# Fitting a minibinder to a VOC domain-containing protein

How does a small helical protein hold a surface where aromatic rings lie among threonines, charged side chains and exposed backbone? It must cover the nonpolar groups while offering hydrogen bonds to any polar groups it hides from water. The target here is a VOC domain-containing protein from Deinococcaceae, and the binder has 75 residues.

Target sequence: MIVGLDHVQVCAPAGCEEAARTFFGTFLELPELRKPAPLRPHGGAWFGLPDGRQVHVGVEQAFAPARKAHPCLRCDDLEALTRRAEQFGVACEPDDRLEQRRVYLADPWGNRWEVVEGGHGSEVLLNDE

Starting binder: SNTKEEREAITEAWEQLPEKYSIPELRAMSVDELVEVMQKHQREVGSLKAVIFILYMLIPQEKAQEVVKRLRAAQ

Folding the sequences together gives this model.
């Protein structure tokens, strides 16, 4: 059966590869992964996370960002990420309403990214009613 | 593909821009104005890669691609 999350994909317009390397590769410091040869003609770019999961940027014709749907990443230093976003003019909206702190980033194409500070995954509250 | 040294050089190149222009001013420039500004900045920092990073962080992808195309043609 299902055993875990493998990757997330967001979409971007054709020709997105340099912008993706800039935002995910350089700004977020994620290593770019080699795409399988059959998939390279589709464009886009893949990036690794330290835990072995992946971020995929896929090309979508007539792209528009989702209004609500977004991935969530975990980081080890939200304050440093916030300062880096400010330094590079990346839209970054803090949200302190919950005990676990988080920010929302906009990527180059307007996709929303939630980023939480690490440790949140240690408590699971099942809805068993 | 990005070494620590490359990231540090890119950060330094970015930090030199606010001495001349604010981020809103740069975002308001035309393609022609950005080509001129970024050619000068490339000469000052000695890195086309750093200038390409700046453009993709600063402006929408289509506009950045046009500026980058012009910068590459001028090499």
């Amino acid at each position: 059966m299902i055993v875990g999350l493998d990757h997330v994909q967001v979409c971007a317009p054709a020709g997105c590869e340099e912008a993706a390397r800039t935002f995910f590769g350089t700004f977020l410091e994620l290593p770019e992964l080699r795409k399988p040869a059959p998939l390279r003609p589709h464009g886009g770019a893949w990036f690794g996370l330290p835990d072995g999961r992946q971020v995929h940027v896929g090309v979508e014709q007539a792209f528009a960002p989702a209004r609500k749907a977004h991935p969530c990443l975990r980081c080890d230093d939200l304050e440093a990420l916030t300062r880096r976003a400010e330094q590079f003019g990346v839209a970054c909206e803090p949200d302190d309403r919950l005990e676990q702190r988080r920010v929302y980033l906009a990527d180059p194409w307007g996709n929303r990214w939630e980023v939480v500070e690490g440790g949140h995954g240690s408590e699971v509250l099942l809805n068993d009613e | 593909s990005n070494t620590k040294e490359e990231r540090e050089a890119i950060t330094e190149a970015w930090e030199q821009l606010p001495e001349k222009y604010s981020i809103p001013e740069l975002r308001a420039m035309s393609v022609d104005e950005l080509v001129e500004v970024m050619q000068k900045h490339q000469r000052e920092v000695g890195s086309l890669k750093a200038v390409i990073f700046i453009l993709y962080m600063l402006i929408p992808q289509e506009k950045a691609q046009e500026v980058v195309k012009r910068l590459r043609a001028a090499q």

All structures and effects on binding are computed estimates, untested by experiment. Each variant changes the binder and is compared with the best design so far, from which it is made.

## The helical face and its borders

Problem: Is F53A/Q61M likely to strengthen binding?

Solution: No, predicted binding weakens. F53 in binder helix 4 rests against target T22, T26 and F88, while Q61 in helix 5 hydrogen-bonds to target W109 and the A14 and G15 backbone. The variant has no reliable modeled placement, and either the missing ring or the missing amide could be responsible.

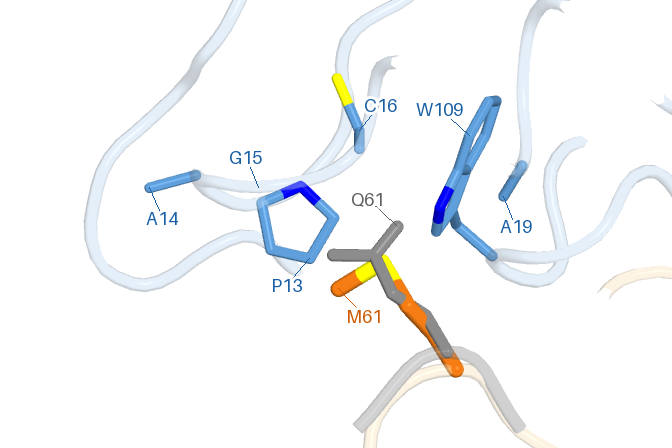
Q61M near target A14, G15, C16 and W109, with the old side chain gray, the new one orange and target residues blue. The close-ups each come from a single predicted structure, whose polar contacts are dashed; the text follows the consensus of the predictions, so the two can differ.

Problem: Could Y56V cost the binder some of its grip?

Solution: Yes, the predicted grip loosens greatly. Y56 in binder helix 4 covers target E18, A19 and T22 and hydrogen-bonds to E18. Valine has neither the reach nor the hydroxyl, which may explain why no convincing complex emerges.

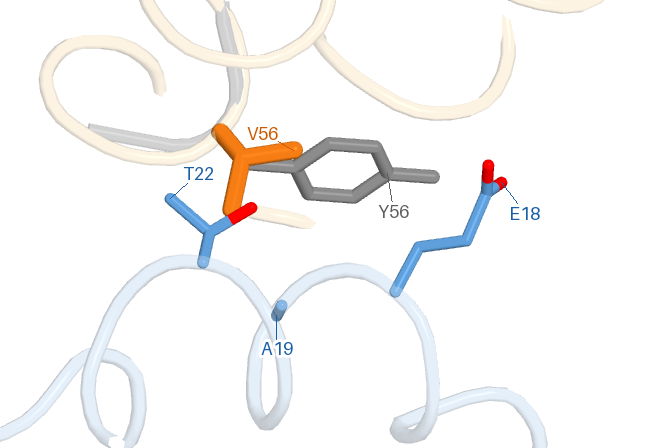
Y56V, overlaid on the earlier pose, beside target E18, A19 and T22.

Problem: Does W14I/E15Q sacrifice binding strength?

Solution: Yes, computed strength falls sharply. Both original residues, in binder helix 1, hydrogen-bond to target Q87, and W14 also lies against target Q87 and F88. Placement becomes uncertain, perhaps through loss of the broad indole ring, though the two changes cannot be separated.

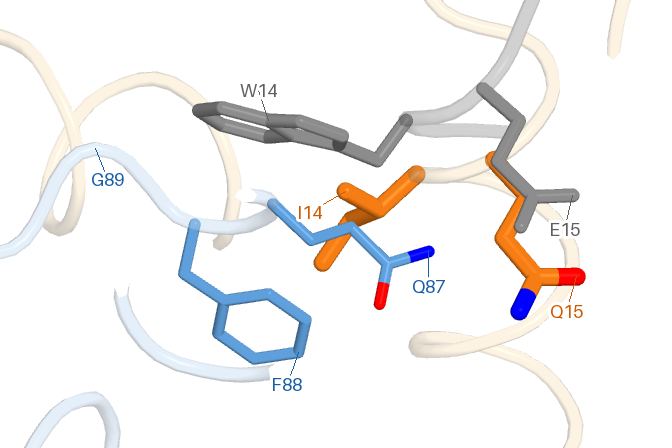
W14I/E15Q beside target Q87, F88 and G89.

Problem: Is the T11I/K49D variant a better binder than the best design so far?

Solution: Yes, it is predicted to be better, and both changes are kept. T11 in binder helix 1 only grazes target R84, Q87 and F88, whereas isoleucine settles against F88. Binder R7 also gains contact with target T26. Added nonpolar packing is a plausible cause, but K49D in helix 4 may contribute despite having no stable target contact.

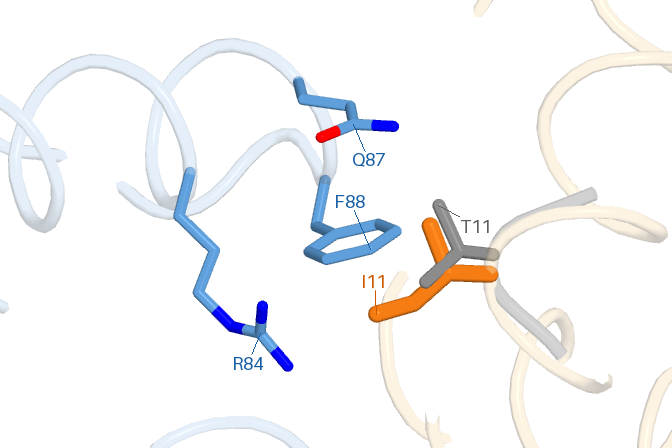
T11I beside target R84, Q87 and F88.

Problem: How would E15M/Y56I change the interaction?

Solution: It is expected to weaken it severely. Two nonpolar side chains replace the binder's hydrogen-bond partners for target Q87 and E18, and no dependable pose results. The earlier valine variant suggests that losing Y56 could be enough.

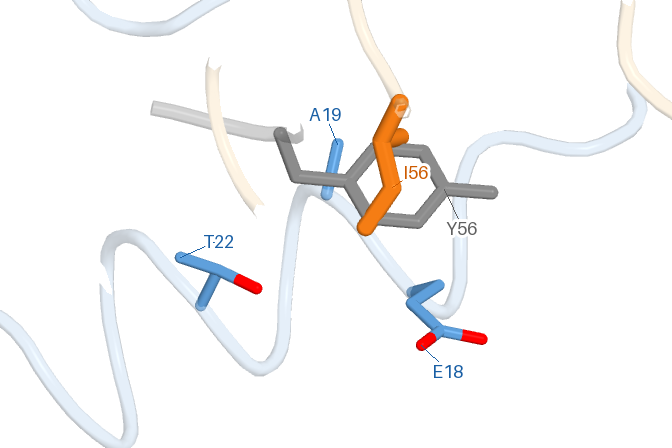
Y56I beside target E18, A19 and T22.

## Backbone contacts and the rim

Problem: Is P18K likely to strengthen binding?

Solution: No, it is predicted to be about neutral and is not kept. The proline, in a binder loop, has no lasting target contact, while lysine hydrogen-bonds to the backbone of target Q87. That bond may only repay the cost of displacing water and restraining a flexible side chain.

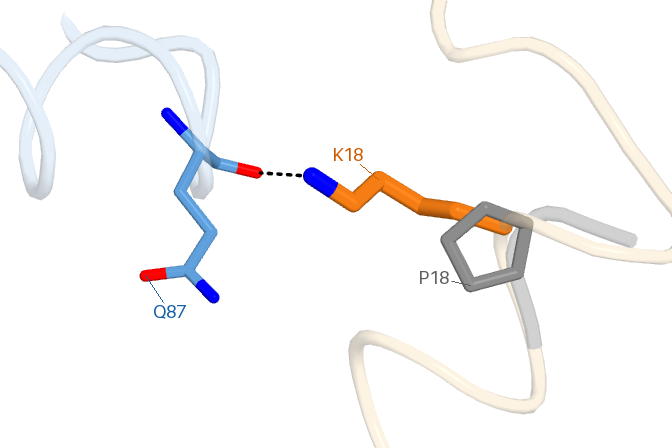
P18K beside target Q87.

Problem: Could R27S/F53Y loosen the binder's hold?

Solution: Yes, the modeled hold is far weaker, with no clear docking position. R27 in binder helix 2 hydrogen-bonds to the backbone of target G89, probably beyond serine's reach. Tyrosine adds a hydroxyl to the ring facing target T22, T26 and F88, so either change could hurt.

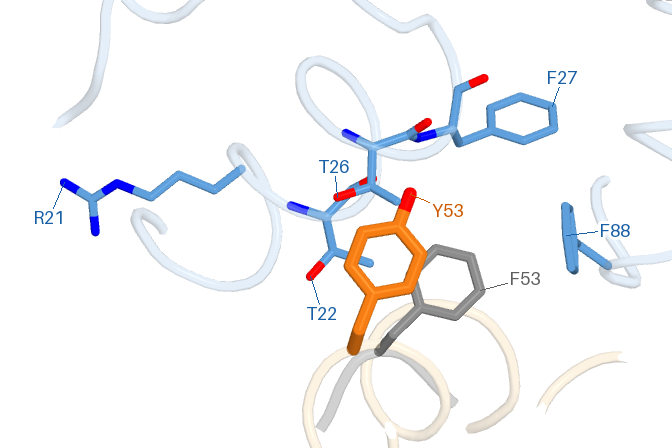
F53Y, overlaid on the earlier pose, near target T22, T26, F27 and F88.

Problem: Does R27F/Q61Y give up binding strength?

Solution: Yes, the predicted loss is large. Binder R27 and Q61 both hydrogen-bond to backbone in target loops, at G89 and at A14 and G15 respectively. Bulky rings probably cannot reproduce that geometry, and the variant cannot be placed reliably.

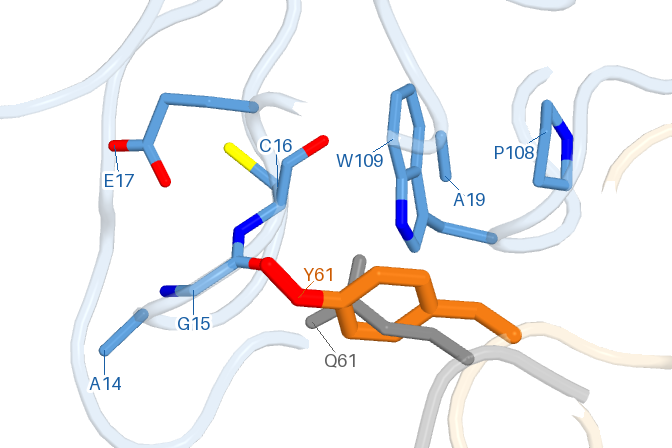
Q61Y near target A14, G15, C16 and W109.

Problem: Does V68I make a better binder than the best design so far?

Solution: Yes, predicted binding improves, and the change is kept. V68 in binder helix 5 just brushes target E18, and isoleucine has no consistent target contact. Elsewhere, binder R27 gains packing against target G89, but the contacts do not clearly explain the improvement.

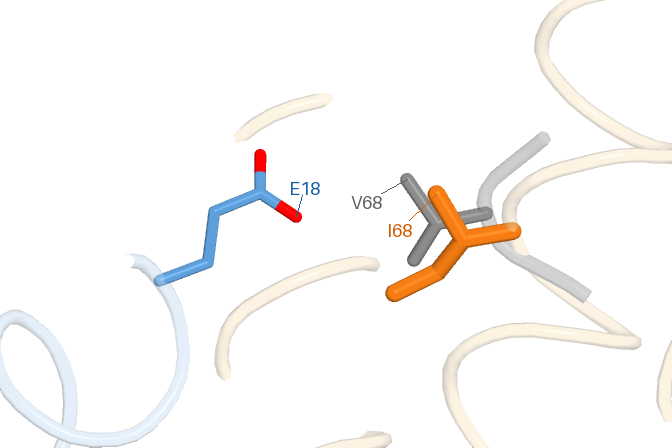
V68I near target E18.

## Around the target's threonines and G89

Problem: How would F53Y alone alter the interaction?

Solution: It is predicted to weaken it greatly. Tyrosine meets target T22, T26 and F88 just as phenylalanine does, so the contacts show no cause. Its hydroxyl may crowd the site or be buried without a partner.

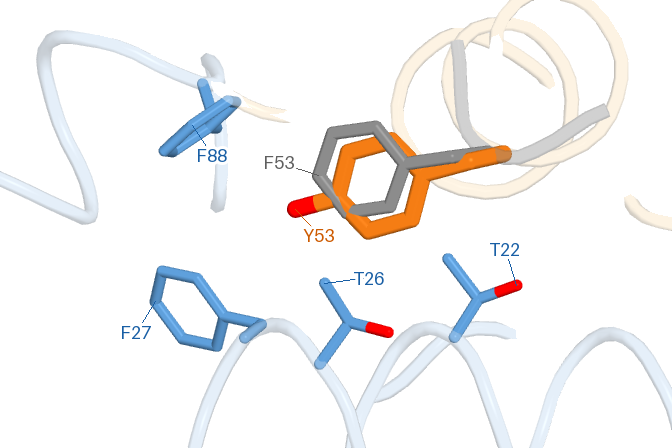
F53Y among target T22, T26, F27 and F88.

Problem: Is Y56L likely to improve binding?

Solution: No, computed binding is much weaker. Leucine still touches target E18, A19 and T22 but cannot hydrogen-bond to E18. Binder R27 loses its packing against target G89, while binder R7 gains a salt bridge to target E29. Together with Y56V, this suggests that aliphatic packing cannot replace tyrosine's ring and hydroxyl.

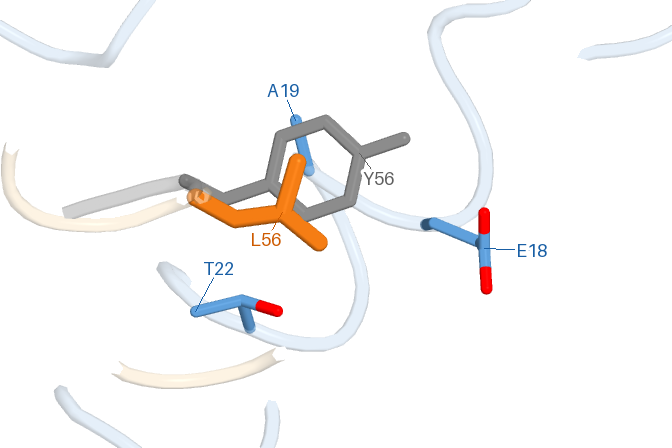
Y56L beside target E18, A19 and T22.

Problem: Could R27E cost the binder some grip?

Solution: Yes, much of the predicted grip goes, and the pose becomes uncertain. Arginine lies against target G89 and hydrogen-bonds to its backbone. Shorter, negatively charged glutamate cannot donate a hydrogen bond to a carbonyl, a likely reason for the loss.

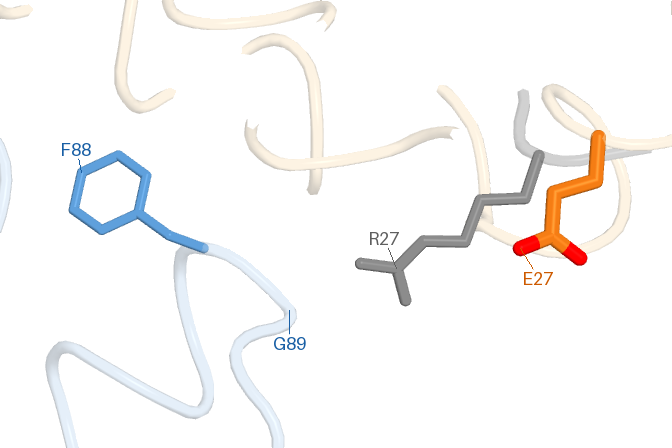
R27E, overlaid on the earlier pose, beside target F88 and G89.

Problem: Does I10R sacrifice binding strength?

Solution: No, predicted strength rises greatly, and the change is kept. I10 in binder helix 1 scarcely reaches target T26, whereas arginine both rests against it and hydrogen-bonds to it. A long stem with a polar tip seems to suit threonine, which offers both a methyl and a hydroxyl.

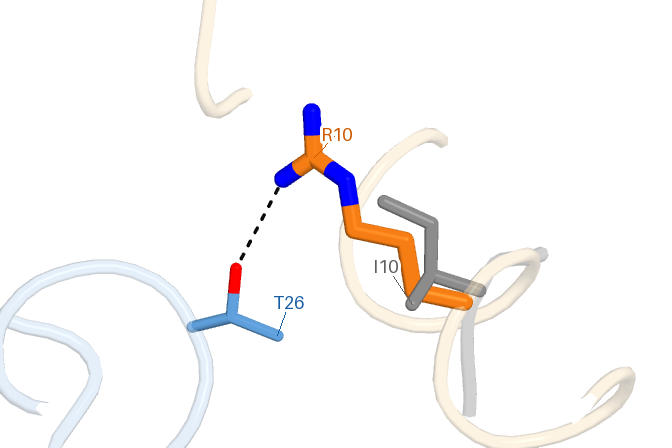
I10R beside target T26.

Problem: Does the R7V/F53H variant bind better than the best design so far?

Solution: No, it is predicted to be far poorer and has no trustworthy pose. R7 in binder helix 1 lies along target T26 and E29, which valine may not reach. Histidine puts a smaller, more polar ring where binder F53 meets target F88. Neither effect is isolated.

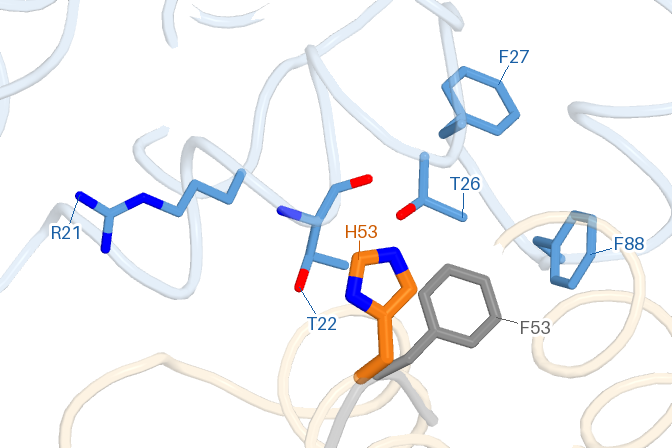
F53H, overlaid on the earlier pose, near target T22, T26, F27 and F88.

Problem: What would I52V/F53L do to the interaction?

Solution: It is expected to weaken it sharply, leaving the bound arrangement unclear. I52 in binder helix 4 only skims target E18. Losing the neighboring flat ring against target T22, T26 and F88 therefore seems the likelier cause, though both changes may matter.

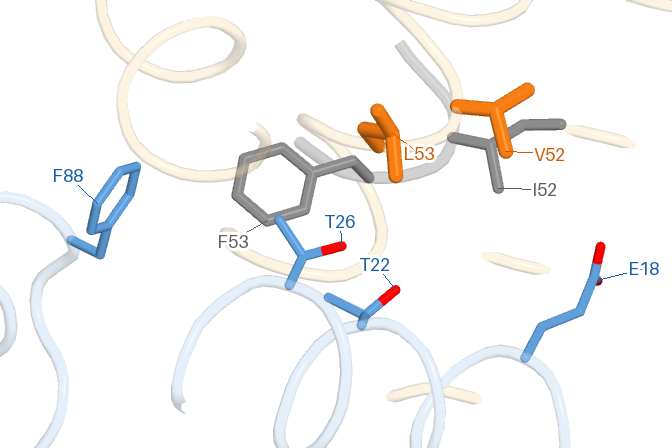
I52V/F53L, overlaid on the earlier pose, near target E18, T22, T26 and F88.

Problem: Is F53M likely to strengthen binding?

Solution: No, predicted binding drops steeply, with no well-defined complex. Methionine is nonpolar but flexible and lacks a flat face. The patch formed by target T22, T26 and F88 apparently selects for shape as well as hydrophobicity.

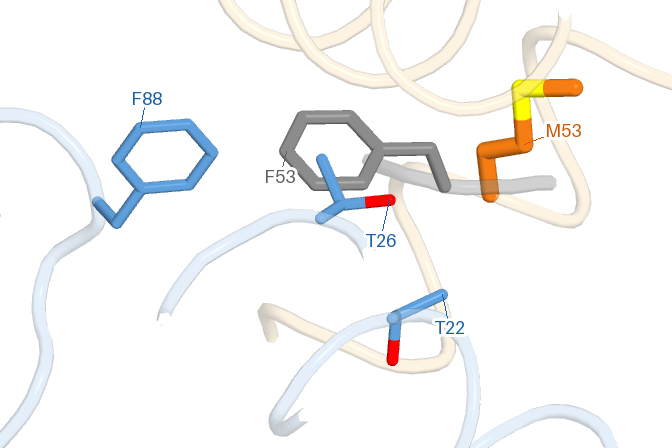
F53M beside target T22, T26 and F88.

Problem: Could R10Y/I23G loosen the binder's grip?

Solution: Yes, the modeled grip loosens greatly. Tyrosine still touches target T26 but loses the hydrogen bond. Glycine removes I23's light contact with target E86 through G89 and may destabilize binder helix 2, where R27 lets go of target G89. Binder N2 also loses packing against target G25, while binder Q61 gains it against target W109. Either change could drive the decline.

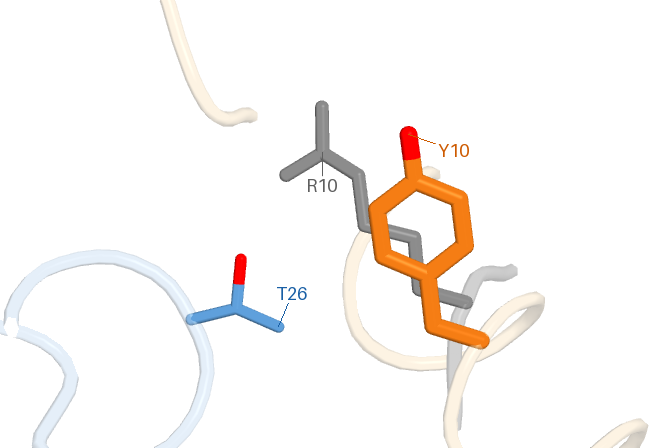
R10Y beside target T26.

## The whole interface

The best design overall carries I10R/T11I/K49D/V68I and is predicted to bind far better than the starting binder, with a confidently modeled interface.

Final binder: SNTKEEREARIEAWEQLPEKYSIPELRAMSVDELVEVMQKHQREVGSLDAVIFILYMLIPQEKAQEVIKRLRAAQ

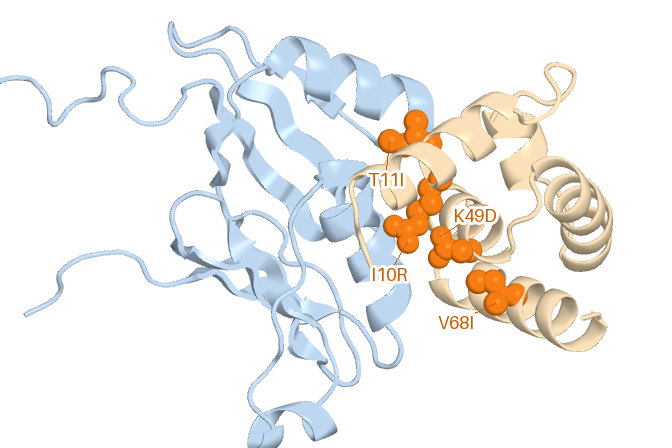
The final complex, with the target pale blue, the binder pale orange and the I10R/T11I/K49D/V68I side chains as orange spheres.

The predictions favor two aromatic anchors on binder helix 4: phenylalanine at 53 against target T22, T26 and F88, and tyrosine at 56 hydrogen-bonded to target E18. They also favor long hydrogen-bond donors around this core, with arginine at 10 for target T26 and at 27 for the target G89 backbone.

Support for binder R7, I11, W14, E15 and Q61 comes only from paired changes. It points to a long side chain at 7, nonpolar bulk at 11 and 14 beside target F88, and polar partners at 15 and 61 for target Q87 and W109. Isoleucine at 68 is favored for unclear reasons, and binder D49's own contribution is unknown.

The predictions disfavor tyrosine or methionine at 53, aliphatic replacements at 56 and glutamate at 27. At the two aromatic anchors, avoid substituting a side chain merely because it touches the same target residues.